Interviewer: The target is a Sce7726 family protein from Leptospira: MVLNDANIRPKLKSYLNTKFKSNLKIVEELSIHNGNAIADLVSIDKSLHCYEIKGETDNISRISIQGPFYDSTFSYLTLVTTNKHLKNAIKKTPPHWGIIEVLKIKGKIKFTHHRKAKLNLDIKIEKALLTLWKLELQNIYKGLYKKTPKKNLNRLQLIDLICKKATVNRLKNLIAISLFNRQFFR

The starting minibinder is: MKFDPKKVMDAYISIIGTEEADDEEEKKAKKAIAKEKLKILLKILEEMKDSNTAKFNASFVRDAIKELEE

Predicted structure:
């Protein structure tokens, strides 16, 4: 059995749900940065944690292109990869990225933390807010300004106004609340 | 009991209003209002059974209340 995305992803979801039992929601294929990148798995609690999967046959070098988009958006980032890619994963990811090694031991997939994720100080809150739908941004605006936004405001204009009324840490929390509860807004 | 994510958002945003107050008495008043809203919301969430959504939002609301008490 090849350790590819299809084989790793279900086991990673199970591992994360078991390890972090409470208050966690995992979403797959989250579009970020206005559609410029798609995150494989995102765990949502008070912080957003992106898990990017690079399996045995994947090209690890693409992480250098994808990484800046993820760094703009998530509070924590972890690369999940195999032993073949481990040295390159350490070299090609910033030190604040976590690294989980996927192992196959006696036919079972196991996860070992090679490097613990640290808080991402490179987040760009304006870019992180691009993860939200226009309706979600309008709802945040409405709460902050106590009035309905004009219909002709686009997402970038809403984000600019929102950033004037709340700190980065408060906006990270509003993003998490919006994403966790997203299924109830439609 | 109906879950309403807009109430969670509104309650959390009320915390932000306390950060905008310059006057200490106004700040105390805004904190009291925000805490009251969060406590009411917490009771509603704790009466909901076993949903991951209820647990996430309740945990978030509890931490927000604790922050206001500091």
């Amino acid at each position: 059995m090849v350790l590819n995305d299809a084989n790793i992803r279900p086991k990673l979801k199970s591992y994360l749900n078991t390890k972090f039992k409470s208050n966690l929601k995992i979403v797959e294929e989250l579009s970020i940065h206005n559609g410029n990148a798609i995150a494989d798995l995102v765990s949502i609690d008070k912080s957003l944690h992106c898990y990017e999967i690079k399996g045995e046959t994947d090209n690890i070098s693409r992480i250098s292109i994808q990484g800046p988009f993820y760094d703009s958006t998530f509070s924590y980032l972890t690369l999940v990869t195999t032993n073949k890619h481990l040295k390159n994963a350490i070299k090609k990811t910033p030190p604040h990225w976590g690294i989980i090694e996927v192992l196959k031991i006696k036919g079972k997939i196991k996860f070992t933390h090679h490097r613990k994720a640290k808080l991402n100080l490179d987040i760009k809150i304006e870019k992180a807010l691009l993860t939200l739908w226009k309706l979600e941004l309008q709802n945040i605006y409405k709460g902050l300004y106590k009035k309905t936004p004009k219909k002709n405001l686009n997402r970038l204009q809403l984000i600019d106004l929102i950033c004037k009324k709340a700190t980065v840490n408060r906006l990270k929390n509003l993003i998490a609340i919006s994403l966790f509860n997203r299924q109830f807004f439609r | 009991m109906k879950f309403d994510p807009k109430k969670v958002m509104d309650a959390y945003i009320s915390i932000i209003g306390t950060e905008e107050a310059d006057d200490e008495e106004e700040k105390k008043a805004k904190k009291a209002i925000a805490k009251e809203k969060l406590k009411i919301l917490l009771k509603i969430l704790e009466e909901m059974k076993d949903s991951n959504t209820a647990k996430f939002n309740a945990s978030f609301v509890r931490d927000a209340i604790k922050e206001l008490e500091e």

Designer: Every structure and binding outcome here is a computed prediction, not a measurement.

Interviewer: In the first trial, would I13W be expected to raise or lower binding?

Designer: Lower it, most likely, and by a lot. The binder's Ile13, in helix 1, rests against the target's Gly143, Leu144 and Leu174. With tryptophan, the binder cannot be placed reliably on the target, perhaps because the ring is too bulky for that spot. The starting sequence remains the working design.

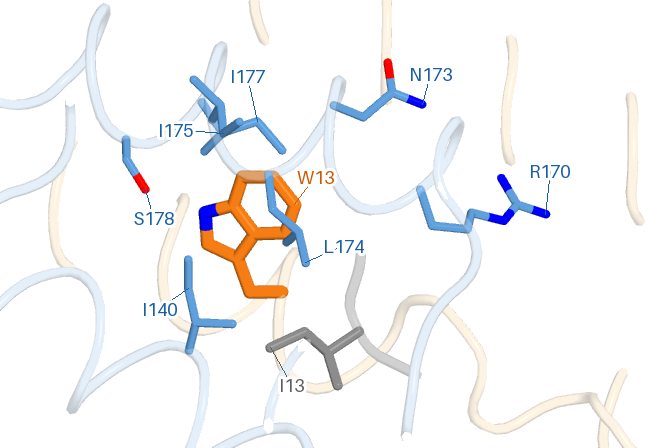
I13W laid onto the earlier design's pose near target Ile140, Leu174 and Ile177, with the old side chain gray, the new one orange and target residues blue. These views use one predicted model apiece and draw its polar contacts as dashes; the description keeps to bonds found in a majority of the models.

Interviewer: Does the G17H variant gain or lose affinity?

Designer: It gains predicted affinity. The binder's Gly17 has no lasting contact, whereas histidine hydrogen-bonds to the backbone of target Gly143 and lies against Leu144 and Lys146. That apparently outweighs binder Phe56 losing touch with target Asn23. G17H joins the working design.

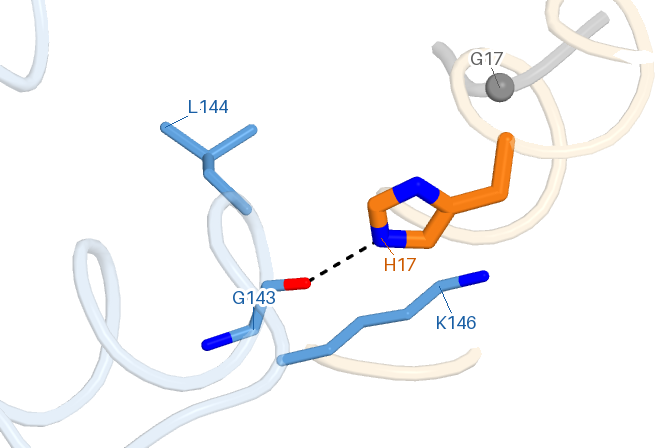
G17H beside target Gly143, Leu144 and Lys146.

Interviewer: Tell me whether F3L affects binding.

Designer: It seems to: modelled binding weakens. From a loop near the binder's N-terminus, Phe3 leans on target Phe184. Leucine is also hydrophobic but holds no steady contact, suggesting that the ring's reach or flat face matters. Phe3 stays.

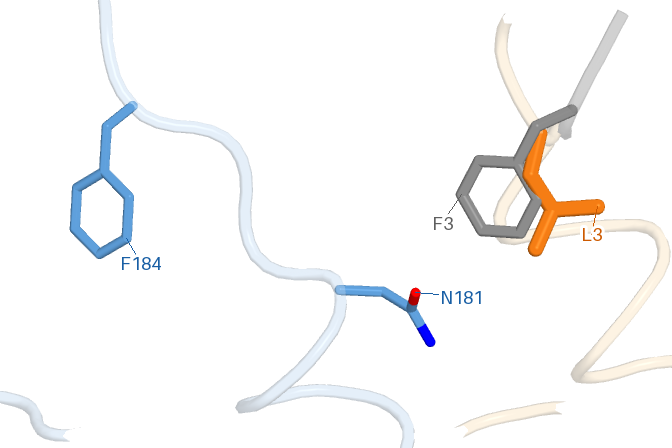
F3L near target Asn181 and Phe184.

Interviewer: What is your verdict on S59T: a help, a hindrance or neither?

Designer: Neither, really, in the prediction. Ser59, in the binder's helix 3, only grazes target Lys46. Threonine, with its extra methyl, settles against that lysine, but binder Phe60 loses its own contact there. The two effects may cancel, and Ser59 is retained.

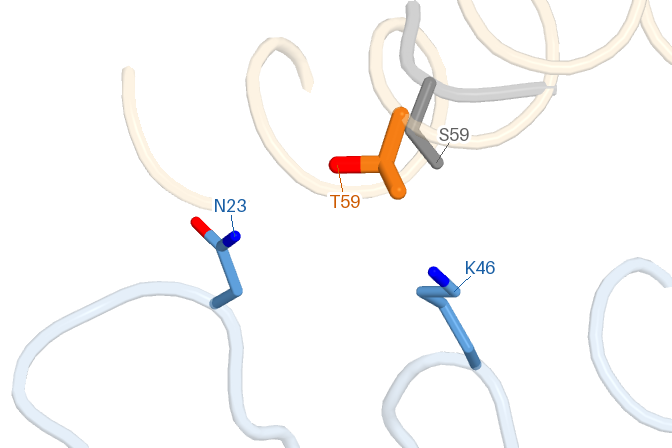
S59T with target Asn23 and Lys46.

Interviewer: Does L41V improve or worsen binding?

Designer: It improves predicted binding greatly. Neither leucine nor valine at this position in the binder's helix 2 touches the target consistently, so the contacts don't explain the gain. A smaller side chain might change how the binder's helices fit together, but that is conjecture. L41V is carried forward.

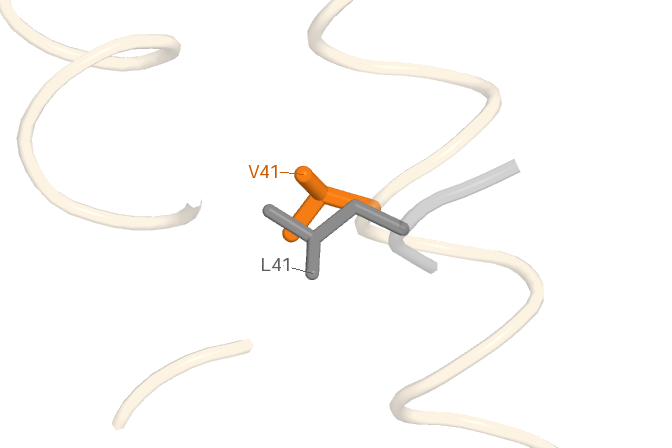
L41V, with no target residue close enough to be drawn.

Interviewer: Relative to the working design, would P5A raise or lower binding?

Designer: Neither; it is expected to stay about the same. Pro5, early in the binder's helix 1, sits against target Asn181 and Phe184. Alanine keeps Asn181 and trades Phe184 for Phe185, so either compact, nonpolar residue seems to fit. Pro5 stays.

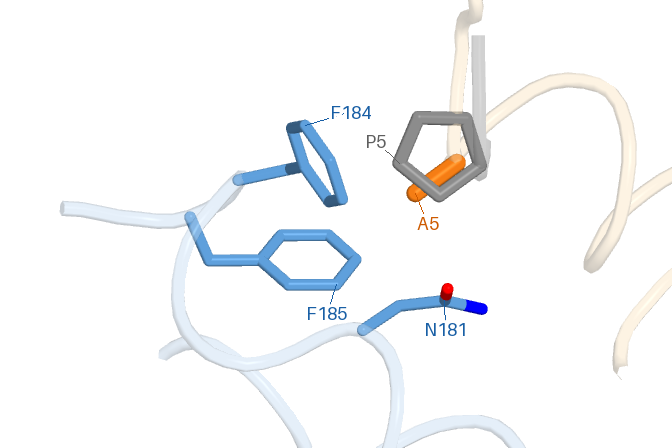
P5A beside target Asn181, Phe184 and Phe185.

Interviewer: Explain whether H17N gains or loses affinity.

Designer: Neither; computed affinity is roughly conserved. Asparagine gives up histidine's packing against target Leu144 and Lys146 but keeps the hydrogen bond to the Gly143 backbone. That bond may be what counts, although new contacts elsewhere, such as binder Ile13 with target Ile140, could be compensating. The working design keeps His17.

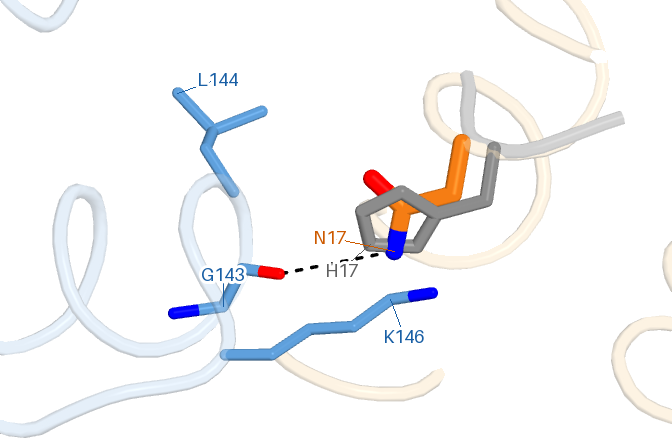
H17N with target Gly143, Leu144 and Lys146.

Interviewer: Does P5Y affect how the binder binds?

Designer: It seems to: predicted binding weakens. Tyrosine keeps proline's contact with target Asn181 but not Phe184. The binder's Phe3, Lys6 and Phe56 also part from target Phe184, Phe185 and Ile44, respectively, though binder Thr53 picks up target Phe180. Since alanine is tolerated, the large ring probably unsettles this end of the interface. Proline remains.

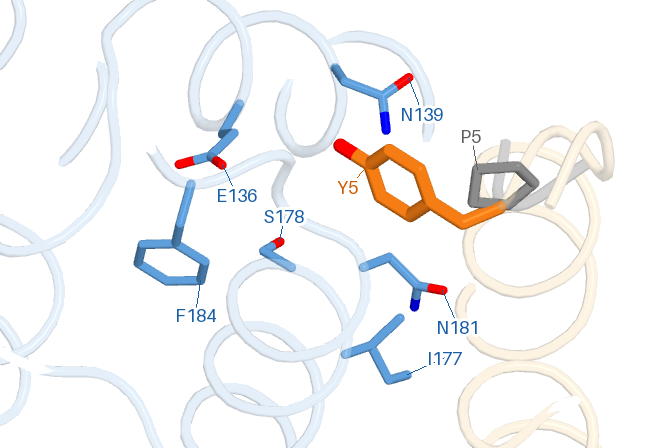
P5Y among target residues including Ser178, Asn181 and Phe184.

Interviewer: Are E20D and N52I together a help, a hindrance or neither?

Designer: Neither, as modelled. At binder position 20, the shorter aspartate preserves glutamate's salt bridge with target Lys165. At position 52, isoleucine loses asparagine's hydrogen bond to the backbone of target Leu24 and instead nestles against Asn23 and Phe180. Neither mutation is adopted.

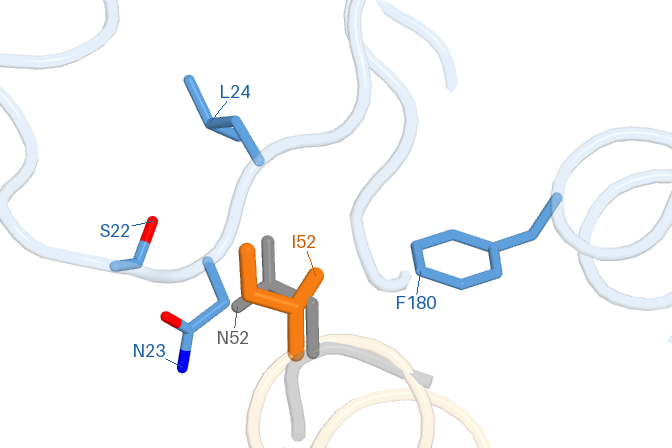
N52I, from the paired mutations, near target Asn23, Leu24 and Phe180.

Interviewer: Does N52I alone improve or worsen binding?

Designer: Neither; the prediction looks neutral. The bond to target Leu24 again gives way to contact with Phe180, which binder Thr53 now touches too. Nonpolar packing plausibly makes up for the hydrogen bond, and the comparison suggests that E20D has little effect in the pair. Asn52 stays.

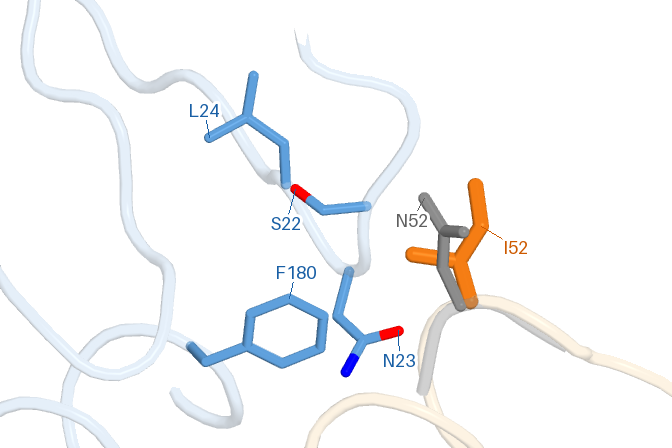
N52I alone, with target Ser22, Asn23, Leu24 and Phe180.

Interviewer: Would F56G with N57S be expected to raise or lower binding?

Designer: Lower it, the prediction says. The binder's Phe56 spreads from helix 3 across target Ile44, Asp45, Ala176, Ile177 and Phe180, while glycine merely brushes Asn23 and Phe180. Serine preserves the hydrogen bond from binder Asn57 to target Asn181. Losing the ring from a largely hydrophobic patch is a plausible cause, and glycine tends to destabilize helices, but this trial cannot separate the mutations. Both are dropped.

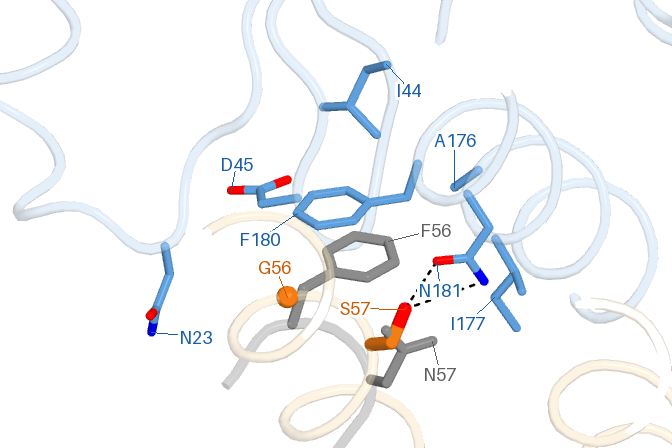
F56G and N57S facing target Ile44, Asp45, Ile177, Phe180 and Asn181.

Interviewer: Does the N57H variant gain or lose affinity?

Designer: Neither; predicted affinity holds about level. Histidine maintains the hydrogen bond to target Asn181 and adds contact with Phe180. Other contacts come and go, including binder Met9 leaving target Ile140, with no clear net benefit. Asn57 is kept.

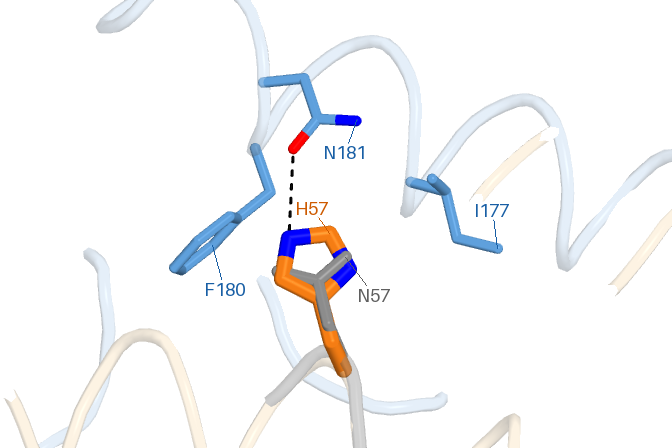
N57H beside target Ile177, Phe180 and Asn181.

Interviewer: Tell me whether N57F affects binding.

Designer: It appears to: computed binding weakens. Phenylalanine lies against target Ile177 and Phe180, but its side chain cannot hydrogen-bond to Asn181 as asparagine and histidine do. That suggests a polar partner suits this spot, though contacts also shift elsewhere, with binder Ile13 losing target Leu174, for example. Asn57 stays again.

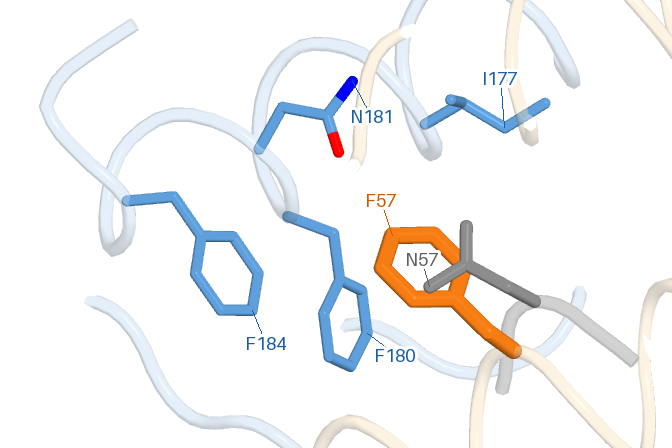
N57F with target Ile177, Phe180, Asn181 and Phe184.

Interviewer: What is your verdict on Y12E combined with T53Y?

Designer: A large hindrance to predicted binding. The binder's Tyr12 lies along target Arg170, Asn173, Leu174 and Ile177 and hydrogen-bonds to Asn173. Glutamate keeps that bond and forms a salt bridge with Arg170, but loses Ile177. At binder position 53, tyrosine adds target Phe180 to threonine's contact with Phe184. Meanwhile, binder Phe3 and Ile13 lose target Phe184 and Leu174. A charge may be a poor substitute for a ring, or the new tyrosine may displace Phe3; neither mutation can be blamed alone. Both are discarded.

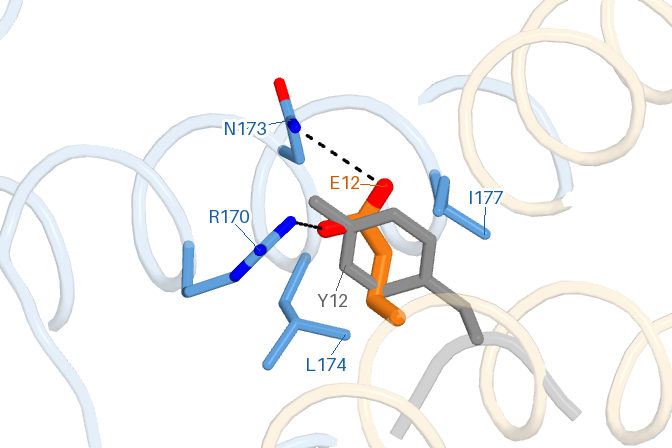
Y12E against target Arg170, Asn173, Leu174 and Ile177.

Interviewer: Can you tell me whether S59R improves or worsens binding?

Designer: It worsens it, as modelled. Where serine just skims target Lys46, arginine presses against both Asp45 and Lys46. Since uncharged threonine is tolerated, the cost may come from putting a long, positive side chain beside a lysine. Ser59 remains.

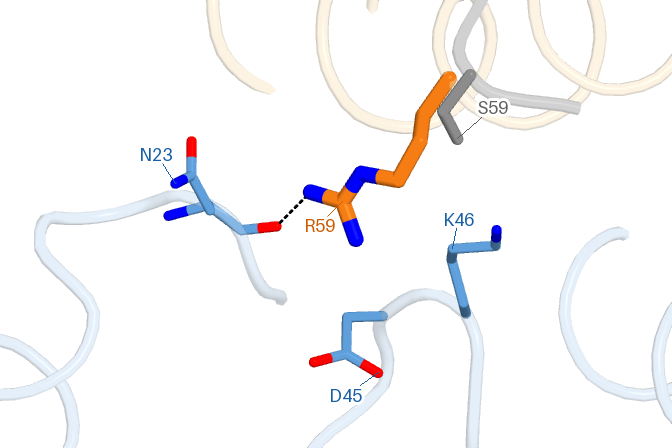
S59R near target Asn23, Asp45 and Lys46.

Interviewer: Would M9L with E20N raise or lower binding?

Designer: It is expected to raise it. The binder's Met9 touches target Ile140, Leu174 and Ile177, while leucine sits against Asn139 and Ile140. At binder position 20, asparagine replaces the salt bridge to target Lys165 with a hydrogen bond to its backbone. Binder Ile16 also gains target Ala166. Helix 1 may seat better overall, but the credit cannot be divided. Both mutations enter the working design.

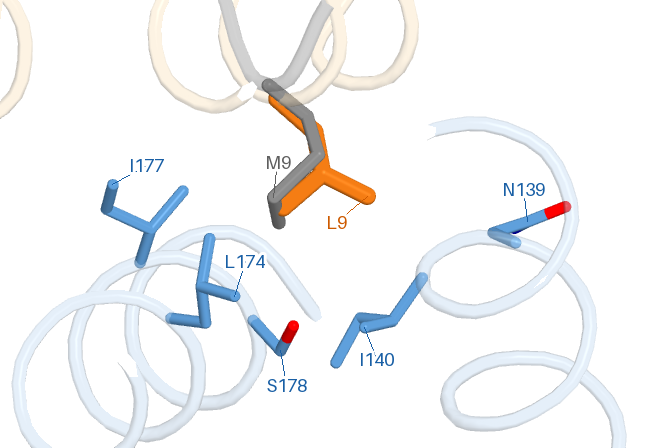
M9L among target Asn139, Ile140, Leu174 and Ile177.

Interviewer: Which design comes out best overall?

Designer: The one carrying M9L, G17H, E20N and L41V, which has a confidently modelled interface and is predicted to bind far better than the start: MKFDPKKVLDAYISIIHTENADDEEEKKAKKAIAKEKLKIVLKILEEMKDSNTAKFNASFVRDAIKELEE

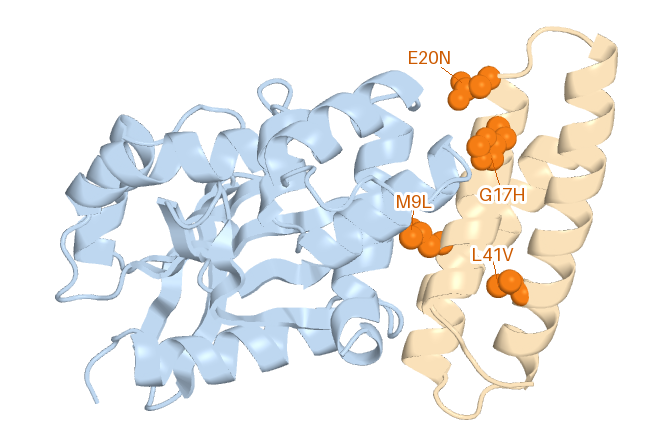
The whole final complex, with the target pale blue, the binder pale orange and side chains that differ from the start as orange spheres.

Interviewer: What does this target want from a binder?

Designer: The predictions favor a hydrophobic center edged with polar contacts. In the binder's helix 1, Leu9, Tyr12, Ile13 and Ile16 cover the target surface around Ile140, Leu144, Leu174 and Ile177. Binder Phe56 and Phe60 add rings from helix 3, while Phe3 meets target Phe184.

Around that center, they favor hydrogen-bonding side chains at binder positions 17 and 57, for the target's Gly143 backbone and Asn181, and asparagine at 20 when paired with Leu9. The binder's Glu19 and Glu67 form salt bridges with target Arg170, as binder Asp63 does with target Lys46, though no trial tests them. Binder position 5 suits a compact residue, 52 accepts asparagine or isoleucine, and valine beats leucine at 41, away from the interface.

The predictions disfavor large rings at binder positions 5 and 13, leucine at 3, phenylalanine at 57 and arginine at 59. They also caution against removing the rings of Tyr12 and Phe56, though that evidence comes only from paired mutations.